# Reshaping a nanobody against a FeoA-like protein

The surface this nanobody covers has two parts: a set of beta strands offering exposed backbone, and a neighbouring helical patch where nonpolar side chains lie beside a lysine. It belongs to the ferrous iron transporter FeoA-like domain-containing protein from Thermodesulfobacteriota.

Target sequence: MENTHHQHLPPAFPLAMATEGESVRIVSLRQGRKIQEKLLSMGIKVNDKIEVIHRQGKGAILIAKGSNRYAFGGGMALKIEVTREN

Starting nanobody: DVQLVESGGGLVQPGGSLRLSCAASGRPVSSSINGWFRQAPGKAREFVVAILPFDVRVDAVSLEGRFTISRDNAKNTVYLQINSLRPEDTAVYYCASAEIGFVVNIFNPENYKYWGQGTLVTVSS

Computed backbone of the complex, before any changes:
Amino acid sequence: MENTHHQHLPPAFPLAMATEGESVRIVSLRQGRKIQEKLLSMGIKVNDKIEVIHRQGKGAILIAKGSNRYAFGGGMALKIEVTREN
Amino acid sequence: DVQLVESGGGLVQPGGSLRLSCAASGRPVSSSINGWFRQAPGKAREFVVAILPFDVRVDAVSLEGRFTISRDNAKNTVYLQINSLRPEDTAVYYCASAEIGFVVNIFNPENYKYWGQGTLVTVSS
């Protein structure tokens, strides 16, 4: 279904589909409670702003959040939903 | 299981260079995050540099690019080239390994499962 002319929010998409150099904001973690708690303990949560540093096809994706650098497994990157920040 | 063995530490003069080696066994270095950390006396363990499975490097900005990581997949060995050595570089240097699997904070030593015993680098004049 196509978005309406009044849609003001950018559509969400998987982190795995973001391009290198792109700034995105996490809108959903699409994970069960145990996994969400682990991500939170590592400093990753909904509304975080991140930059995609490097991605390699189905492999890991490297992101920056502030002064930290995180490598995500490919399966994890498919389940994190983001929106473009710029 | 992964085993990591550092070598190449020693006494060097300021301005000199040194290459440390980290021989790995148990899993390919090409499939892991491989990092170097160092610990000076009385200080916390400090991130130096890491290389990811796709040869992407992450450096500590404060070290001004004097530390270069590389990998030889055929020898299953990771190297740390240290240039323009300064007395403040004196520390025990550790190689460490992490598997991505889920999520790894590259700068956090607690996210690395496997560690070598360390090799001492002393810079003195």

All structures and outcomes here are computed, and none has been confirmed by experiment. Numbering runs sequentially along each chain and follows no antibody scheme.

At the start, the binder's CDR3 loop makes backbone hydrogen bonds with target R69, A71 and G73, while its CDR2 loop rests against target H54, Q56, A60 and L62. Each mutant is made from the current lead, the best design so far, and compared with it.

## F102->G

Q: Would the F102->G mutant be expected to bind less well than the starting design?

A: No, about as well. In CDR3, F102 lies against target I35, K38, L39 and M76. Glycine keeps only the backbone hydrogen bond to target G73, and binder I100 loses touch with target A71. The ring seems to contribute less than its contacts suggest. The starting design remains the current lead.

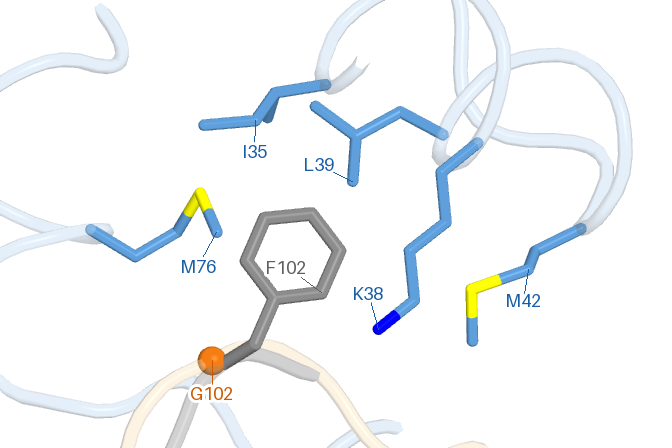
F102->G beside target I35, K38, L39, M42 and M76, with the old side chain gray, the new one orange and target residues blue. Throughout, dashed lines are the polar contacts of just the one model drawn; the text follows the consensus of the predictions, so the two can differ.

## F102->E

Q: How is F102->E predicted to fare against the current lead?

A: It fares better. Glutamate gives up the ring's contacts with target I35 and L39 but forms a salt bridge with K38, while still touching M76 and bonding to the G73 backbone. Binder I100 loses contact with target A60. A negative charge probably suits the nearby lysine better than a ring does. This mutant becomes the current lead.

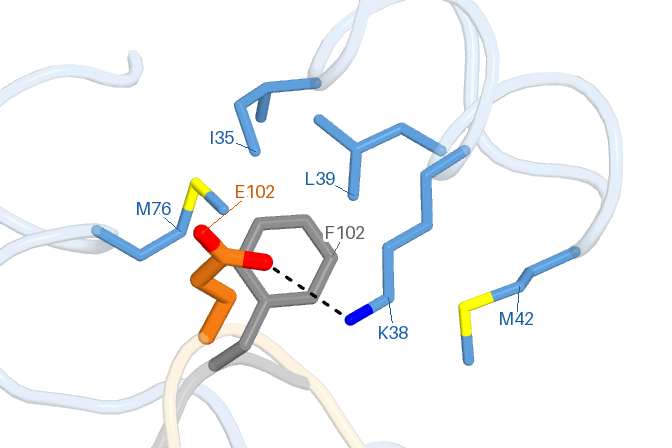
F102->E with target I35, K38, L39, M42 and M76.

## F107->W

Q: Does F107->W weaken or strengthen predicted binding?

A: It weakens it. F107, at the end of the CDR3 contact stretch, touches target S67, N68 and R69. Tryptophan keeps S67 and R69 but loses N68, perhaps because the larger ring fits this turn poorly. The change is dropped.

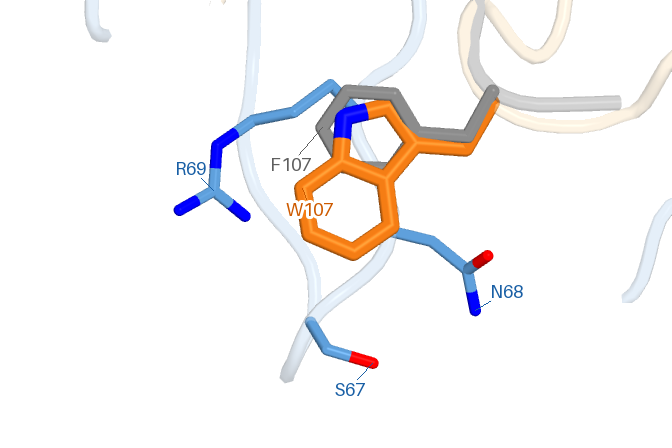
F107->W with target S67, N68 and R69.

## V104->H and I106->A

Q: Is V104->H with I106->A predicted to be affinity-enhancing, affinity-reducing or affinity-neutral?

A: Strongly affinity-reducing in the prediction. In the current lead, V104 and I106 pair with the backbone of target A71 and R69 respectively, and I106 leans against both residues. The mutant cannot be placed reliably on the target, so its contacts are unknown. Both changes remove beta-branched side chains, which favor an extended strand, and either could unsettle the pairing. Neither is kept.

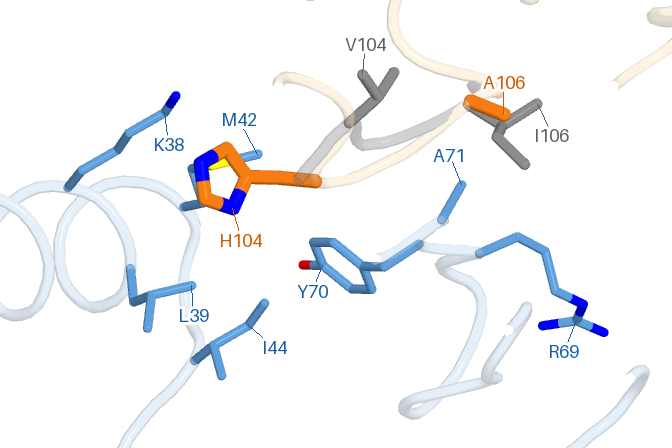
V104->H and I106->A laid onto the earlier design's pose, with target residues including R69, Y70 and A71.

## F54->P and I106->R

Q: Would a mutant with F54->P and I106->R be expected to bind less well than the current lead?

A: Yes, far less well. Beforehand, binder F54 in CDR2 touches target Q56, and binder I106 meets target R69 and A71. Afterwards, no trustworthy arrangement emerges. Proline may distort CDR2, or arginine may be repelled by target R69, but the effects cannot be separated. Both changes are dropped.

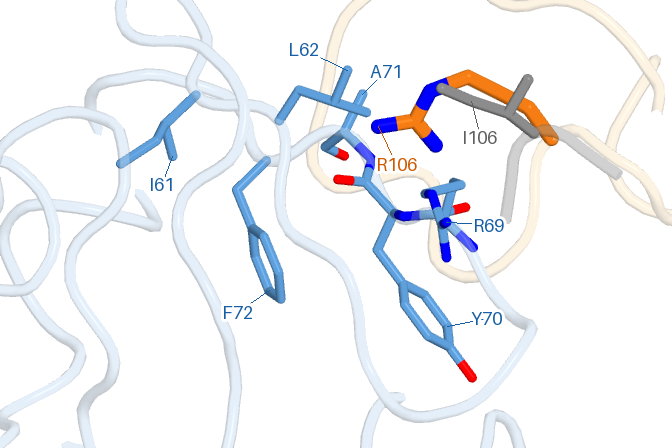
I106->R laid onto the earlier design's pose, with target residues including L62, R69 and A71.

## I100->L

Q: How does I100->L fare in the prediction, compared with the current lead?

A: About equally. I100 in CDR3 sits against target A71 and F72, and leucine keeps both while also reaching G73. The site appears to accept either nonpolar shape. The current lead keeps isoleucine.

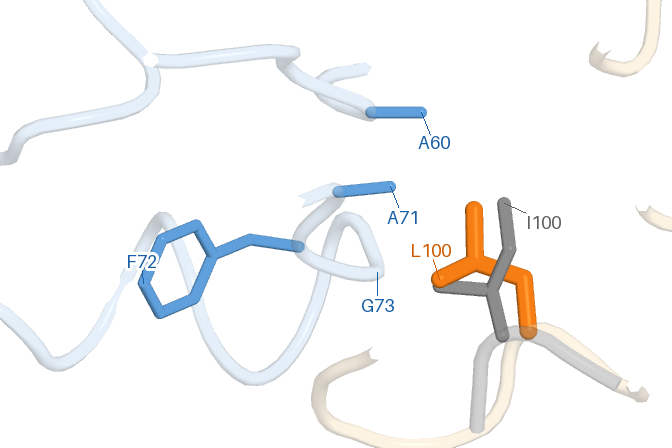
I100->L with target A60, A71, F72 and G73.

## N105->Q and F107->Q

Q: Do N105->Q and F107->Q together weaken or strengthen modelled binding?

A: They strengthen it. Binder Q105 stays against target Y70 but loses the hydrogen bond that asparagine makes to N68. Binder Q107 preserves the ring's contacts with target N68 and R69 and adds hydrogen bonds to the backbone of S67 and R69. Binder F54 also gains contact with target H54.

An amide that satisfies exposed backbone is a plausible source of the gain, although neither change is tested alone. Both are carried forward in the new current lead.

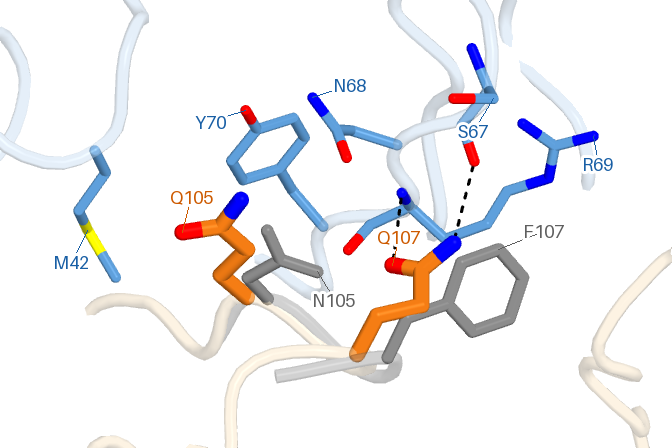
N105->Q and F107->Q with target M42, S67, N68, R69 and Y70.

## E102->D

Q: How would you categorise the computed effect of E102->D: affinity-enhancing, affinity-reducing or affinity-neutral?

A: Affinity-neutral, as computed. The shorter aspartate keeps the backbone bond to target G73 and the contact with M76, but loses the salt bridge to K38. A negative charge near the lysine may be enough without a direct pairing. E102 stays.

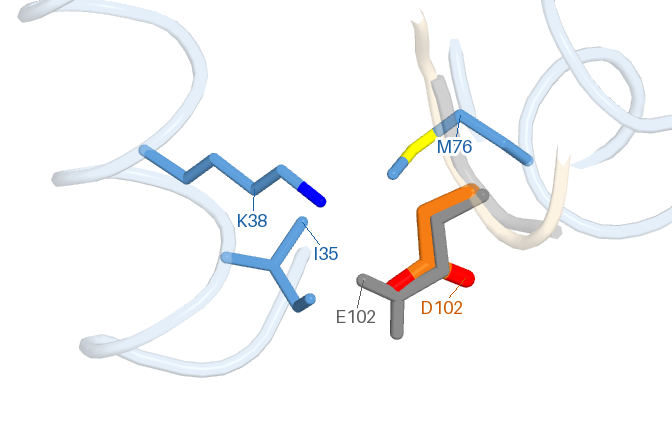
E102->D with target I35, K38 and M76.

## Q105->M

Q: Is the Q105->M mutant predicted to bind less well than the current lead?

A: No, about as well. Methionine lies against target Y70, as glutamine does, and also touches N68. This suggests that binder position 105 does not need an amide. The current lead is unchanged.

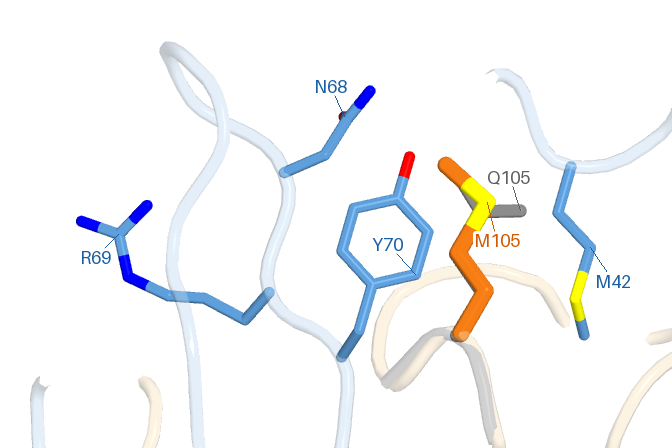
Q105->M with target M42, N68, R69 and Y70.

## G101->D

Q: Briefly, how is G101->D expected to fare against the current lead?

A: It fares about equally. This CDR3 position only grazes target G73, whether it holds glycine or aspartate, so the new charge has no evident partner. Binder I100 gains contact with target A60, while binder F54 parts from target H54 and A60. Glycine is retained.

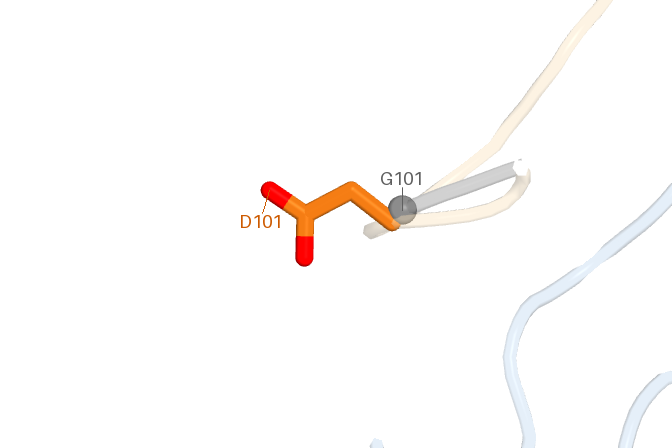
G101->D, with no target residue close enough to be drawn.

## D55->G and E102->D

Q: Does combining D55->G with E102->D weaken or strengthen predicted binding?

A: Neither; it holds steady. Position 55 in CDR2 makes no lasting target contact before or after. Here binder D102 does form the salt bridge to target K38 and keeps the G73 and M76 contacts. Aspartate thus performs similarly with or without a modelled bridge, a reason not to read too much into one contact. Neither change is adopted.

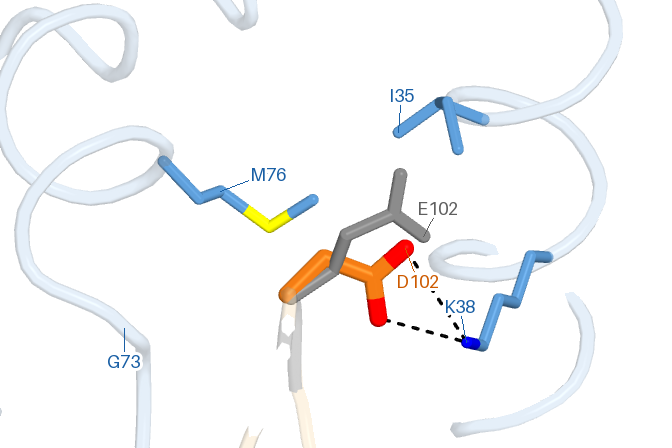
E102->D with target I35, K38, G73 and M76.

## I106->V

Q: Should I106->V be classed as enhancing, reducing or neutral for predicted affinity?

A: Neutral. Like isoleucine, valine rests against target R69 and bonds to its backbone, although binder F54 loses touch with target H54 and A60. Valine is also beta-branched, which fits the idea that position 106 benefits from a strand-favoring residue. I106 stays.

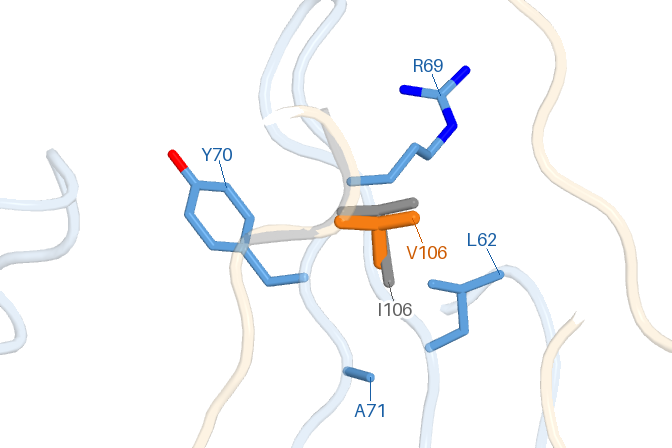
I106->V with target L62, R69, Y70 and A71.

## F54->Y

Q: Would F54->Y leave modelled binding weaker than in the current lead?

A: No, it is about the same. Binder F54 touches target H54, Q56 and A60, whereas tyrosine keeps only Q56. Binder L52 now meets target Q56 too, and the backbone of binder P53 hydrogen-bonds to it, while binder V58 leaves target L62. These gains and losses may offset each other. The change is not carried forward.

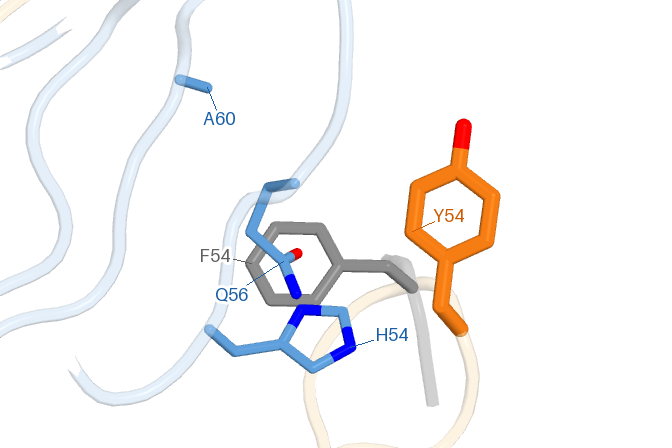
F54->Y with target H54, Q56 and A60.

## F54->N and E102->W

Q: How does a mutant with F54->N and E102->W fare in the prediction?

A: Worse than the current lead. Binder N54 trades the ring's contacts for a hydrogen bond to the backbone of target Q56. Binder W102 touches target I35 and M76 and keeps the G73 bond, but has no salt bridge to K38. Binder L52 gains target Q56, and binder V58 loses target L62. The cost could come from the missing charge, the missing CDR2 ring or both, and the pair is discarded.

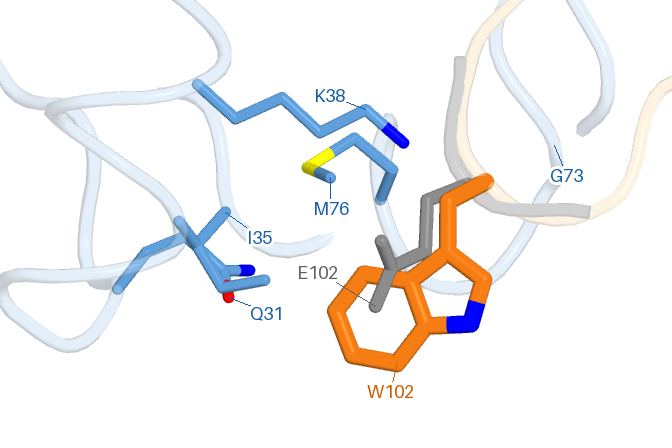
E102->W with target Q31, I35, K38, G73 and M76.

## V56->N

Q: Is V56->N expected to weaken or strengthen binding?

A: Neither. V56 in CDR2 touches target H54, and asparagine keeps that contact while adding L62. A small polar residue seems as acceptable here as a small nonpolar one. The current lead keeps valine.

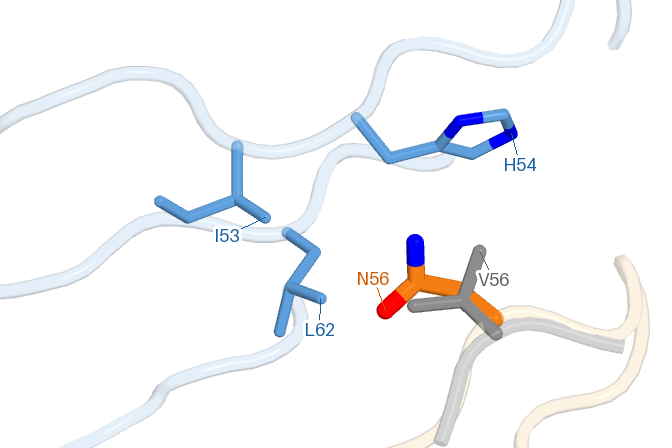
V56->N with target I53, H54 and L62.

## L52->Y

Q: Which prediction fits L52->Y: affinity-enhancing, affinity-reducing or affinity-neutral?

A: It is predicted to be affinity-neutral. L52 in CDR2 touches target L62, and tyrosine extends to H54 and A71 as well. Target A60 exchanges binder F54 for binder I100, and binder V58 loses target L62. The larger ring appears to redistribute contacts without improving the fit. L52 stays.

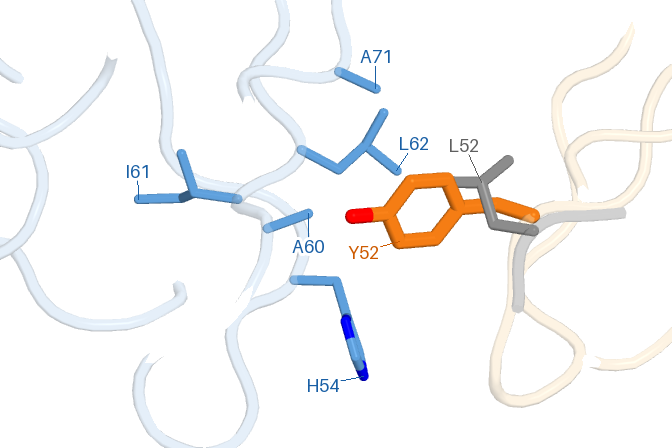
L52->Y with target H54, A60, I61, L62 and A71.

## L52->I and Q105->W

Q: Would a mutant with L52->I and Q105->W be predicted to bind less well than the current lead?

A: No, about as well. Isoleucine preserves leucine's contact with target L62. Tryptophan keeps target Y70, reaches M42 and N68, and hydrogen-bonds to N68. The contacts do not explain why these additions bring no gain. Neither change is kept.

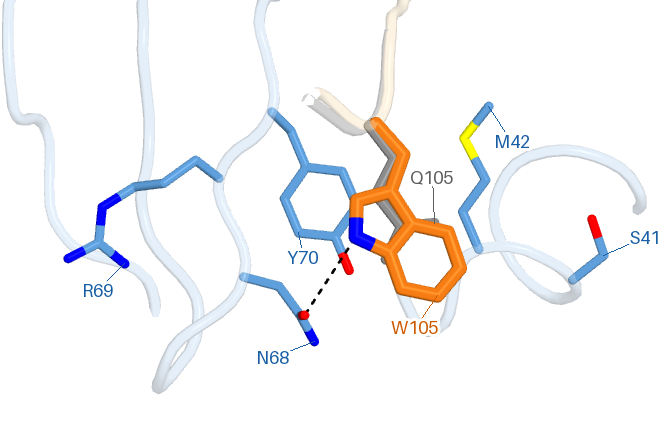
Q105->W with target S41, M42, N68, R69 and Y70.

## L52->K and Q107->Y

Q: How is L52->K with Q107->Y predicted to fare against the current lead?

A: It fares far worse. Lysine still touches target L62, but brings a charge to that nonpolar side chain. Tyrosine touches only target R69, losing glutamine's N68 contact and its bonds to the S67 and R69 backbone. Binder Q105 gains a hydrogen bond to target N68, and binder F54 loses target A60. Either change could be responsible, and both are dropped.

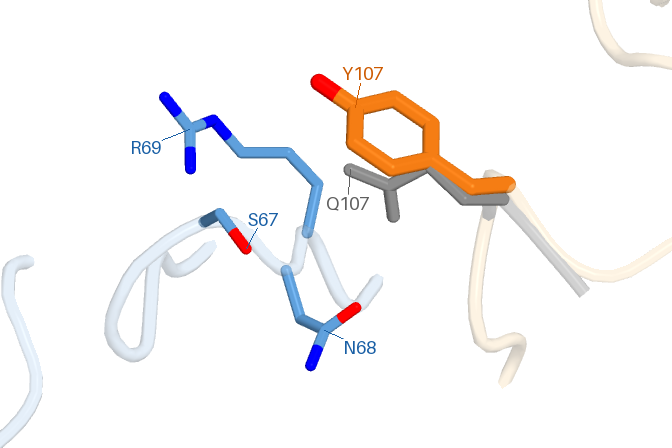
Q107->Y with target S67, N68 and R69.

## The design with F102->E, N105->Q and F107->Q

The best design overall carries F102->E, N105->Q and F107->Q. It is predicted to bind far better than the starting nanobody, and its interface is modelled with confidence.

Final sequence: DVQLVESGGGLVQPGGSLRLSCAASGRPVSSSINGWFRQAPGKAREFVVAILPFDVRVDAVSLEGRFTISRDNAKNTVYLQINSLRPEDTAVYYCASAEIGEVVQIQNPENYKYWGQGTLVTVSS

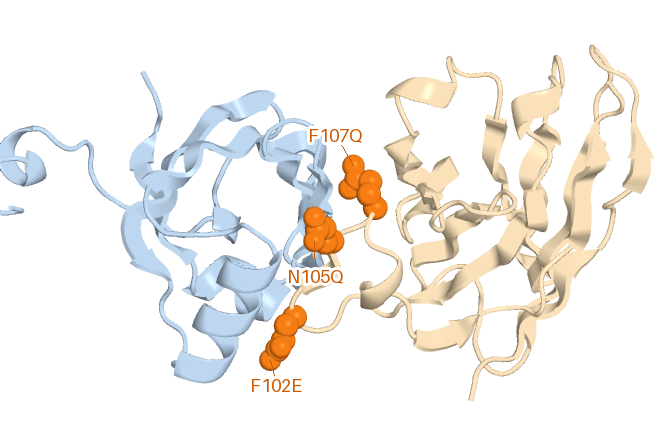
The whole final complex, with the target pale blue, the binder pale orange and the side chains that differ from the start as orange spheres.

## What this target wants from a binder

The predictions favor a CDR3 that runs along the target's strand, with binder positions 102, 104 and 106 bonding to the backbone of target G73, A71 and R69. Beta-branched residues look safest here: valine at 104, and isoleucine or valine at 106. Nonpolar side chains support this stretch, with isoleucine or leucine at 100 against target A71 and F72, and binder V103, which is never varied, against target K38, L39, M42 and F72.

At binder position 102, the predictions favor glutamate or aspartate near target K38. They also favor glutamines at 105 and 107, introduced as a pair. Binder Q107 bonds to the backbone of target S67 and R69, while position 105 tolerates several side chains that lie against target Y70. CDR2 accepts tyrosine at 52 or 54 and asparagine at 56, without benefit.

The predictions argue against tryptophan at 107. They also disfavor V104->H with I106->A, F54->P with I106->R, F54->N with E102->W, and L52->K with Q107->Y, although the blame within each pair is unresolved. On this surface, matching charge and satisfying exposed backbone appear to matter more than adding bulk.